User: The target is the catalytic subunit of molybdopterin synthase from Verrucomicrobiales, and the binder is a nanobody.

Target sequence: MHKLDLFLSNKALENTDPEWNPQFGAELIFWGVVRKIEKGKIIKGIEYSSYEDMAYKIAKNMSDEAFTKFGDHNAKIIHRIGFVPVCKPSVVLRVSTPHSKSSYQLSEWYLDKIKNTLPIWKKFI

Starting nanobody: QVQLAETGGGLVQPGGARTLSCAASESILSFFLMGWYRQAPGKPRELVAEIFVKGGLRYGDSLKGRFTISRDNAANTVNLQMNNLAPEDTALYYCNAIDATPEGAREYWGQGTQVTVSS

Predicted starting complex, target first:
């Protein structure tokens, strides 16, 4: 059993507890938060943009690749689009797994995929 | 107009190796991603490998481990190293590039290069 749900949202991020899977004993939650200083400069926030159809297409098969490497899991990614001010979250990742070791591995793996493959661009404001 | 040109195809013995190269008429770093797809007769086109300008890689489900995608920035090519080739790898191999912005994307394809693995 494995899936990824990706959401691109123009609203402030919320993260509601899921209905727990009886086979999954671990969950890891990562919040990416906009920092005050980026590349040595003080910023007001980050403007995020995306080609959303392409983002969803790239994400569609991520869970199959993740399953091959790390096994059963559920993952949820909510990425904010538009302006995100300093001290507000821009992304939340939620990974549920049978045991804790794979939750760490999958969380690192999914964060790398968000950063390095999704068509989400940022502009410092 | 963007042009992609594949080279390196041909006839290969089973167990052999081959490198395919895709040259682009523009900088390979101007595309959001480039990749290799293949199509055997009577089959749908399938992903072999993709390389994202941001650094990510993706491989087709059954091909990872034998095939490696890479960029050669000096040659302005995206290359596919294929090892331990088998008859099921016989296909027309296509280079693909996607130039993406928040407003949309343009997709480009090469003409393809045939790889034939003899039995």
């Amino acid at each position: 059993m494995h899936k990824l749900d990706l959401f691109l949202s123009n609203k402030a991020l919320e993260n509601t507890d899921p209905e727990w899977n009886p086979q999954f004993g671990a969950e890891l939650i990562f919040w990416g938060v906009v920092r005050k200083i980026e590349k040595g400069k003080i910023i007001k926030g980050i403007e995020y943009s995306s080609y959303e159809d392409m983002a969803y297409k790239i994400a569609k098969n991520m869970s199959d690749e993740a399953f091959t490497k790390f096994g059963d899991h559920n993952a949820k990614i909510i990425h904010r689009i538009g302006f995100v001010p300093v001290c507000k979250p821009s992304v939340v990742l939620r990974v549920s797994t049978p045991h804790s070791k794979s939750s760490y591995q999958l969380s690192e793996w999914y964060l790398d995929k968000i950063k390095n493959t999704l068509p989400i661009w940022k502009k410092f404001i | 107009q963007v042009q992609l040109a594949e080279t390196g195809g041909g006839l290969v013995q089973p167990g052999g190796a081959r490198t395919l190269s895709c040259a682009a008429s523009e900088s390979i770093l101007s595309f959001f991603l480039m990749g290799w797809y293949r199509q055997a007769p009577g089959k749908p086109r399938e992903l072999v490998a993709e390389i994202f300008v941001k650094g990510g890689l993706r491989y087709g489900d059954s091909l990872k481990g034998r095939f490696t995608i890479s960029r050669d920035n000096a040659a302005n090519t995206v290359n596919l190293q294929m090892n331990n080739l088998a008859p099921e790898d016989t296909a027309l191999y296509y280079c693909n590039a996607i130039d993406a912005t928040p407003e949309g994307a343009r997709e480009y394809w090469g003409q393809g290069t045939q790889v034939t693995v003899s039995s």

What is the binding site like?

Model: It combines the target's helical residues, including Met54, Ile58, Asn61 and Lys113, with a stretch from Asn116 to Trp121 and nearby Ser49 and Tyr51. The nanobody's CDR1 and CDR3 loops cover the hydrophobic patch around Met54 and Trp121, while CDR2 hydrogen-bonds to the target's backbone. Numbering is sequential along each chain, with no antibody scheme. All structures and changes in binding here are predictions, not measurements.

User: What comes of mutating the binder's arginine 58 to phenylalanine and glycine 104 to valine?

Model: The pair is predicted to be very damaging. Originally, Arg58 in CDR2 grazes the target's Ile58, Asn61 and Glu65, and Gly104 in CDR3 brushes its Tyr51. The mutant has no reliable pose, and the lost charge cannot be separated from the added bulk. The starting nanobody remains the working design.

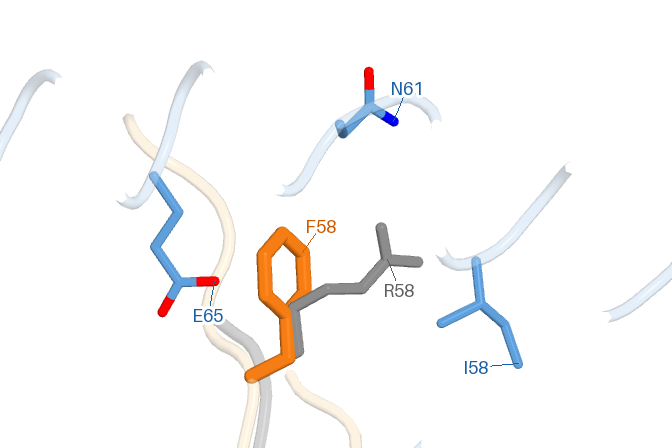
Arginine 58 to phenylalanine, overlaid on the earlier pose near target Ile58, Asn61 and Glu65, with the old side chain gray, the new orange and the target blue. These views use one predicted model apiece and draw its polar contacts as dashes; the discussion ignores those that don't recur across predictions.

User: And leucine 57 to phenylalanine with alanine 100 to serine?

Model: That design ranks far lower. Before mutation, the backbone of Leu57 in CDR2 hydrogen-bonds to target Lys113, and Ala100 in CDR3 rests on target Met54 and Trp121. No dependable pose emerges afterward. A hydroxyl may suit that greasy patch poorly, but the larger phenylalanine could equally be responsible.

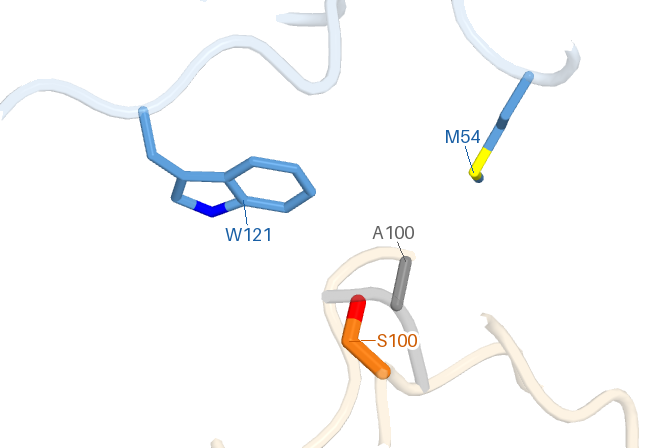
Alanine 100 to serine, overlaid on the earlier pose beside target Met54 and Trp121.

User: How does lysine 54 to arginine fare?

Model: It is predicted to be advantageous and joins the working design. Like lysine, this CDR2 arginine lies against target Asn116 and hydrogen-bonds to the backbone of Leu118 and Ile120. Its guanidinium group may meet those carbonyls with better geometry. The gain comes even though binder Gly56 loses its backbone hydrogen bond with Asn116.

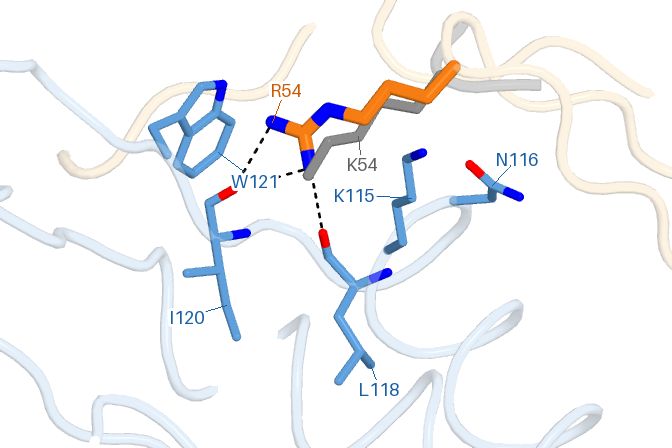
Lysine 54 to arginine, with target Asn116, Leu118 and Ile120.

User: What about phenylalanine 52 to tyrosine, arginine 54 to lysine and glutamate 103 to arginine together?

Model: They rank much lower, and the binder's placement becomes uncertain. In the working design, Phe52 in CDR2 sits on target Thr117, Arg54 bonds to the target backbone, and Glu103 in CDR3 has no stable contact. Returning to lysine probably surrenders the earlier gain, but the starting design holds its pose with lysine, so that is unlikely to explain everything.

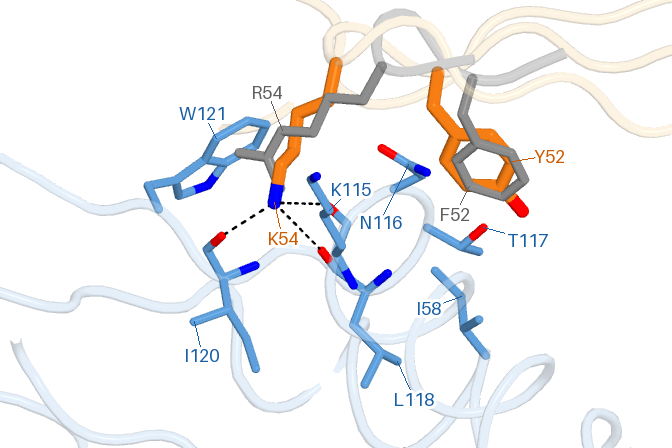
Arginine 54 to lysine and phenylalanine 52 to tyrosine, near target Asn116, Thr117, Leu118 and Ile120.

User: Take glutamate 103 to serine alone.

Model: The prediction is strongly damaging. Glu103 has no lasting contact with the target, yet the serine design lacks a trustworthy pose. The contacts do not explain this.

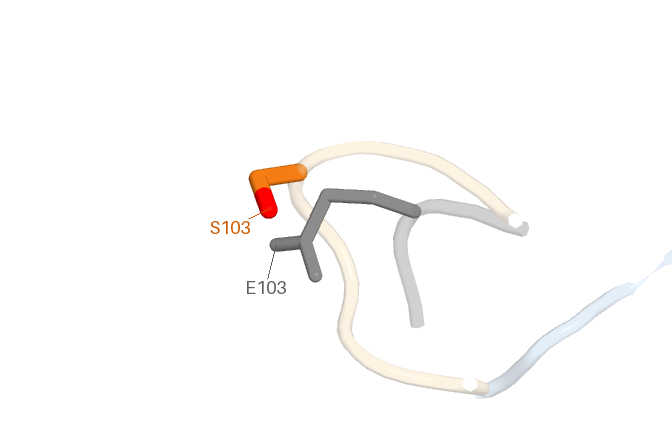
Glutamate 103 to serine, with no target residue close enough to draw.

User: What does glycine 104 to leucine do?

Model: It ranks far lower. Leucine only skims target Tyr51, as glycine does, while binder Phe32 in CDR1 leaves Trp121 and picks up target Ile58. Glycine permits backbone shapes that other residues resist, so replacing it may reshape CDR3 and disturb the neighboring packing.

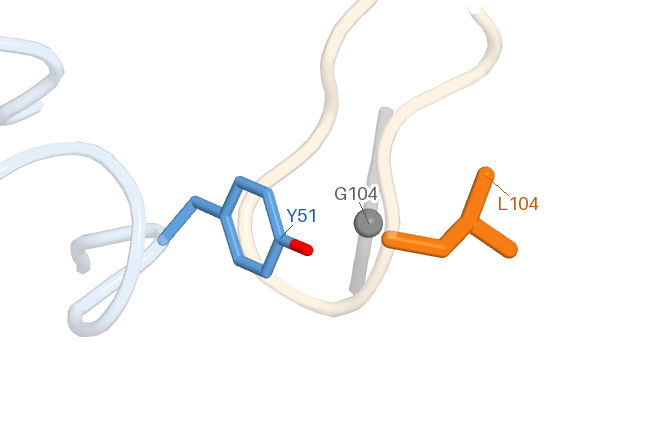
Glycine 104 to leucine, beside target Tyr51.

User: Suppose phenylalanine 52 to tyrosine comes with aspartate 99 to lysine.

Model: This combination ranks higher and becomes the working design. Tyr52 keeps the ring against target Thr117 and adds a hydroxyl, while CDR3 position 99 makes no steady contact with either charge. Binder Arg58 now settles against target Asn61. Tyrosine plausibly suits this partly polar surface, but neither mutation can be credited separately.

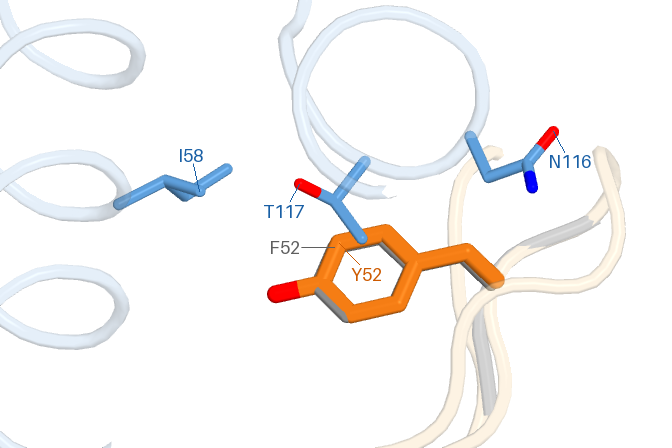
Phenylalanine 52 to tyrosine, with target Ile58, Asn116 and Thr117.

User: How about arginine 54 to asparagine plus proline 102 to tryptophan?

Model: Together they are predicted to be severely damaging. Arg54 normally reaches the backbone of target Leu118 and Ile120, and Pro102 in CDR3 fits against target Ser49 and Trp121. The mutant gives no credible pose. Asparagine may be too short, and tryptophan too large to replace a compact, rigid ring.

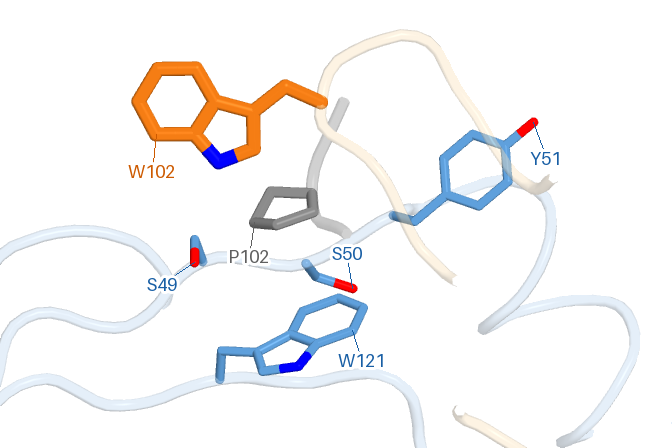
Proline 102 to tryptophan, overlaid on the earlier pose near target Ser49, Tyr51 and Trp121.

User: Consider leucine 29 to glutamate, arginine 54 to lysine and arginine 106 to lysine.

Model: The design ranks far lower. Positions 29 in CDR1 and 106 in CDR3 have no steady target contact before or after. Lys54 keeps arginine's contacts and adds a hydrogen bond to the backbone of target Lys115. Binder Gly56 regains its bond with Asn116, and Phe32 reaches target Ile58. These gains do not explain the drop, though it fits the earlier preference for arginine at 54.

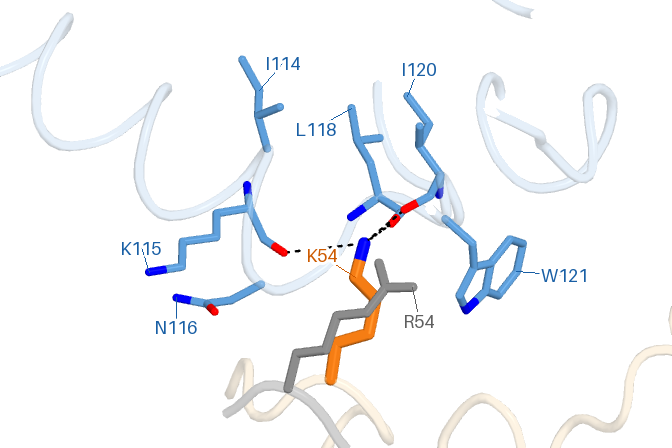
Arginine 54 to lysine, with target Lys115, Asn116, Leu118 and Ile120.

User: What happens with glycine 56 to histidine?

Model: It is predicted to be highly damaging. This CDR2 glycine lightly touches target Asn116 and Thr117, whereas histidine presses on Lys113 and Thr117. Binder Arg54 gains a bond to the backbone of target Lys115, but Leu57 loses its backbone bond to Lys113. The ring may be pushing the loop out of position.

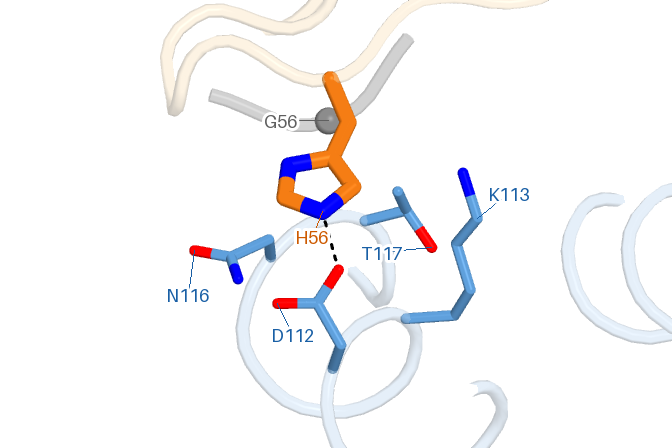
Glycine 56 to histidine, near target Lys113, Asn116 and Thr117.

User: And arginine 58 to isoleucine?

Model: It ranks lower. Arginine lies on target Asn61, and isoleucine reaches Met62 and Thr117 as well. Binder Leu47 gains packing on Asn61, and Gly56 and Tyr59 gain backbone hydrogen bonds to target Asn116 and Glu65, respectively, but Phe32 loses target Leu118. The extra contacts may not repay that loss, or the removal of arginine's polar head from beside Asn61 and Glu65.

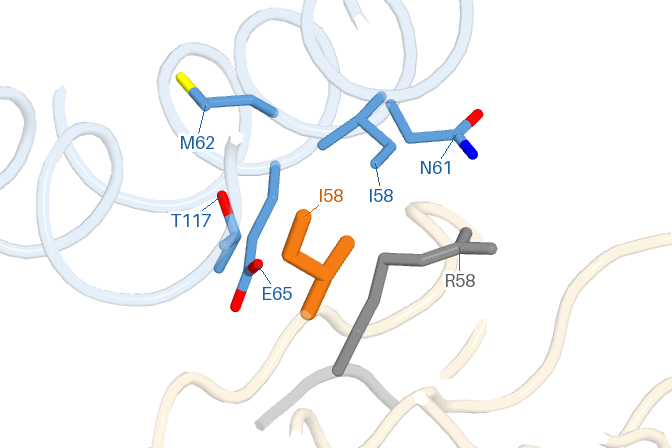
Arginine 58 to isoleucine, with target Asn61, Met62, Glu65 and Thr117.

User: What about arginine 58 to lysine?

Model: That mutation is predicted to be damaging too. Lysine keeps the charge but only grazes target Asn61, where arginine makes firm contact. This suggests that arginine's reach and flat head matter beyond its charge.

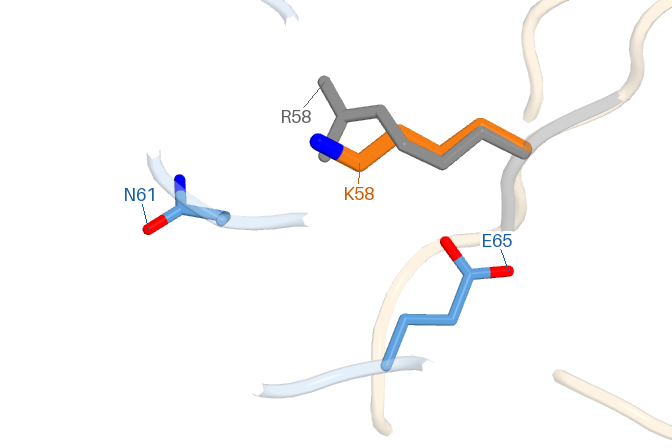
Arginine 58 to lysine, near target Asn61 and Glu65.

User: How do tyrosine 52 to tryptophan, arginine 58 to threonine and threonine 101 to aspartate combine?

Model: They rank much lower, with no convincing pose. The working design has Tyr52 on target Thr117, Arg58 on Asn61, and Thr101 of CDR3 just touching target Tyr51 and Trp121. A bulkier ring, a shortened side chain or a charge beside aromatic residues could each contribute.

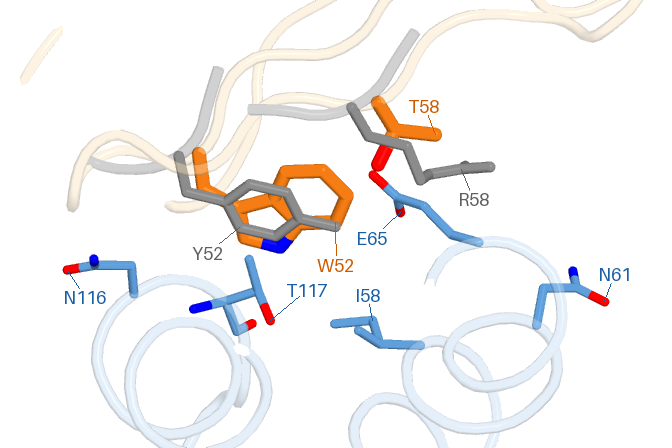
Tyrosine 52 to tryptophan and arginine 58 to threonine, near target Ile58, Asn61 and Thr117.

User: Take phenylalanine 31 to isoleucine, threonine 101 to serine and glutamate 103 to serine.

Model: The set is predicted to be advantageous and enters the working design. Position 31 in CDR1 still has no stable contact. Ser101 brushes target Tyr51 and Trp121 as threonine does, Ser103 now grazes Tyr51, and binder Phe32 loses Leu118. These shifts do not explain the gain. Since Ser103 alone ranks far lower in an earlier design, its effect apparently depends on the surrounding sequence.

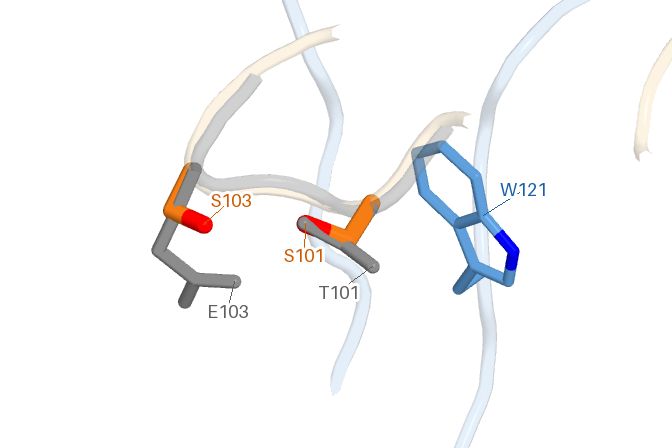
Threonine 101 to serine and glutamate 103 to serine, with target Trp121.

User: What of arginine 54 to lysine, glycine 55 to lysine and arginine 58 to leucine?

Model: This design ranks far lower. Lys54 retains arginine's contacts, and CDR2 position 55 still only skims target Asn116. Leu58 extends from target Asn61 to Met62, Trp109 and Lys113. Binder Leu33 gains packing on target Met54, while Leu47 and Glu50 engage Asn61. The broader contact may not compensate for losing both arginines and a flexible glycine.

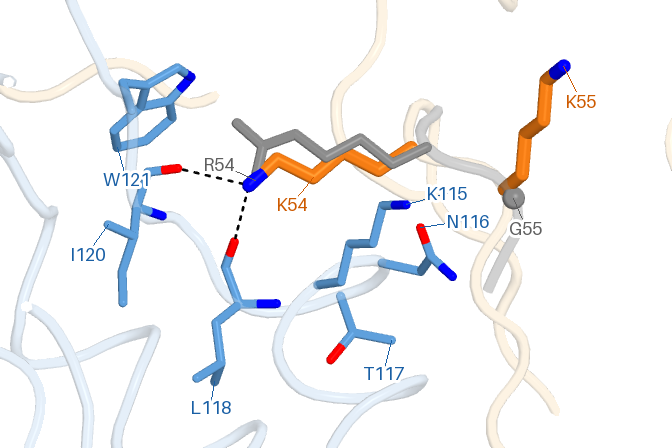
Arginine 54 to lysine and glycine 55 to lysine, near target Asn116, Leu118 and Ile120.

User: And tyrosine 52 to leucine, arginine 58 to tyrosine and proline 102 to asparagine?

Model: The predicted effect is very damaging. Beforehand, Tyr52 covers target Ile58 and Thr117, Arg58 meets Asn61, and Pro102 rests on Ser49 and Trp121. The mutant has no reliable pose, and with packing residues replaced in both CDR2 and CDR3, no single mutation can be blamed.

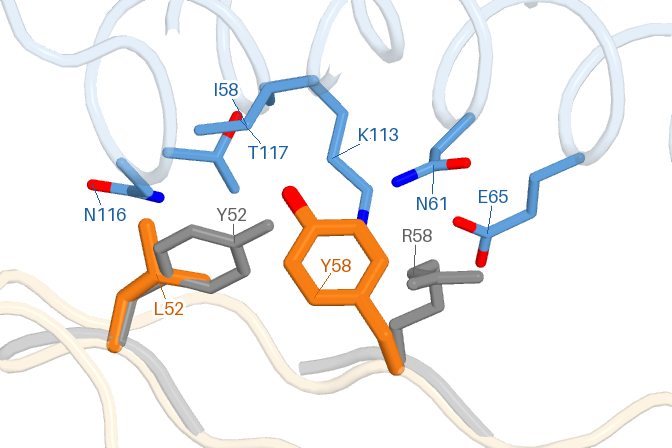
Arginine 58 to tyrosine and tyrosine 52 to leucine, overlaid on the earlier pose near target Ile58, Asn61 and Thr117.

User: Which design is best overall?

Model: The one carrying Ile31, Tyr52, Arg54, Lys99, Ser101 and Ser103. It ranks far higher than the start, with a confidently predicted interface.

Its sequence: QVQLAETGGGLVQPGGARTLSCAASESILSIFLMGWYRQAPGKPRELVAEIYVRGGLRYGDSLKGRFTISRDNAANTVNLQMNNLAPEDTALYYCNAIKASPSGAREYWGQGTQVTVSS

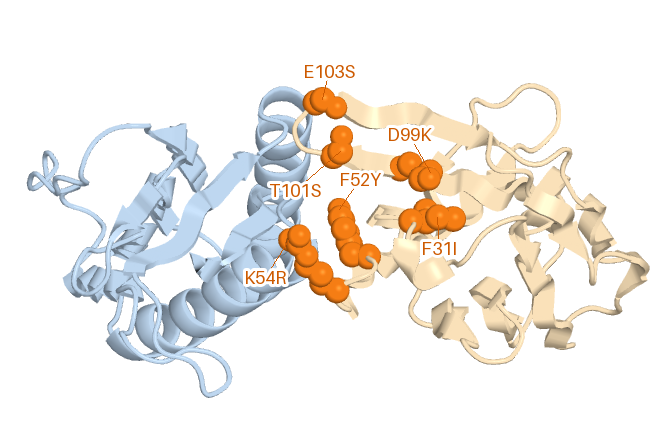
The final complex, with the target pale blue, the binder pale orange and the side chains that differ from the start as orange spheres.

User: What does this target want from a binder?

Model: The predictions favor nonpolar cover for its hydrophobic patch. Binder Phe32 lies on target Met54, Pro119 and Trp121, supported by Ile98 on Met54 and the compact Ala100 and Pro102 on Trp121, while Ala105 meets target Tyr51. None of these is mutated alone, so that preference rests mainly on the modelled contacts.

In CDR2, they favor arginine at 54 for the backbone of target Leu118 and Ile120, arginine at 58 against Asn61, and an aromatic ring at 52, tyrosine in the best design, over target Ile58 and Thr117. The backbone of binder Leu57 should stay within hydrogen-bonding reach of Lys113.

They disfavor bulky replacements for the binder's Gly56 and Gly104, lysine in place of either arginine, and trading Arg58 for hydrophobic contact. More contacts do not reliably mean better predicted binding, and even peripheral loop mutations need judging in their full sequence context.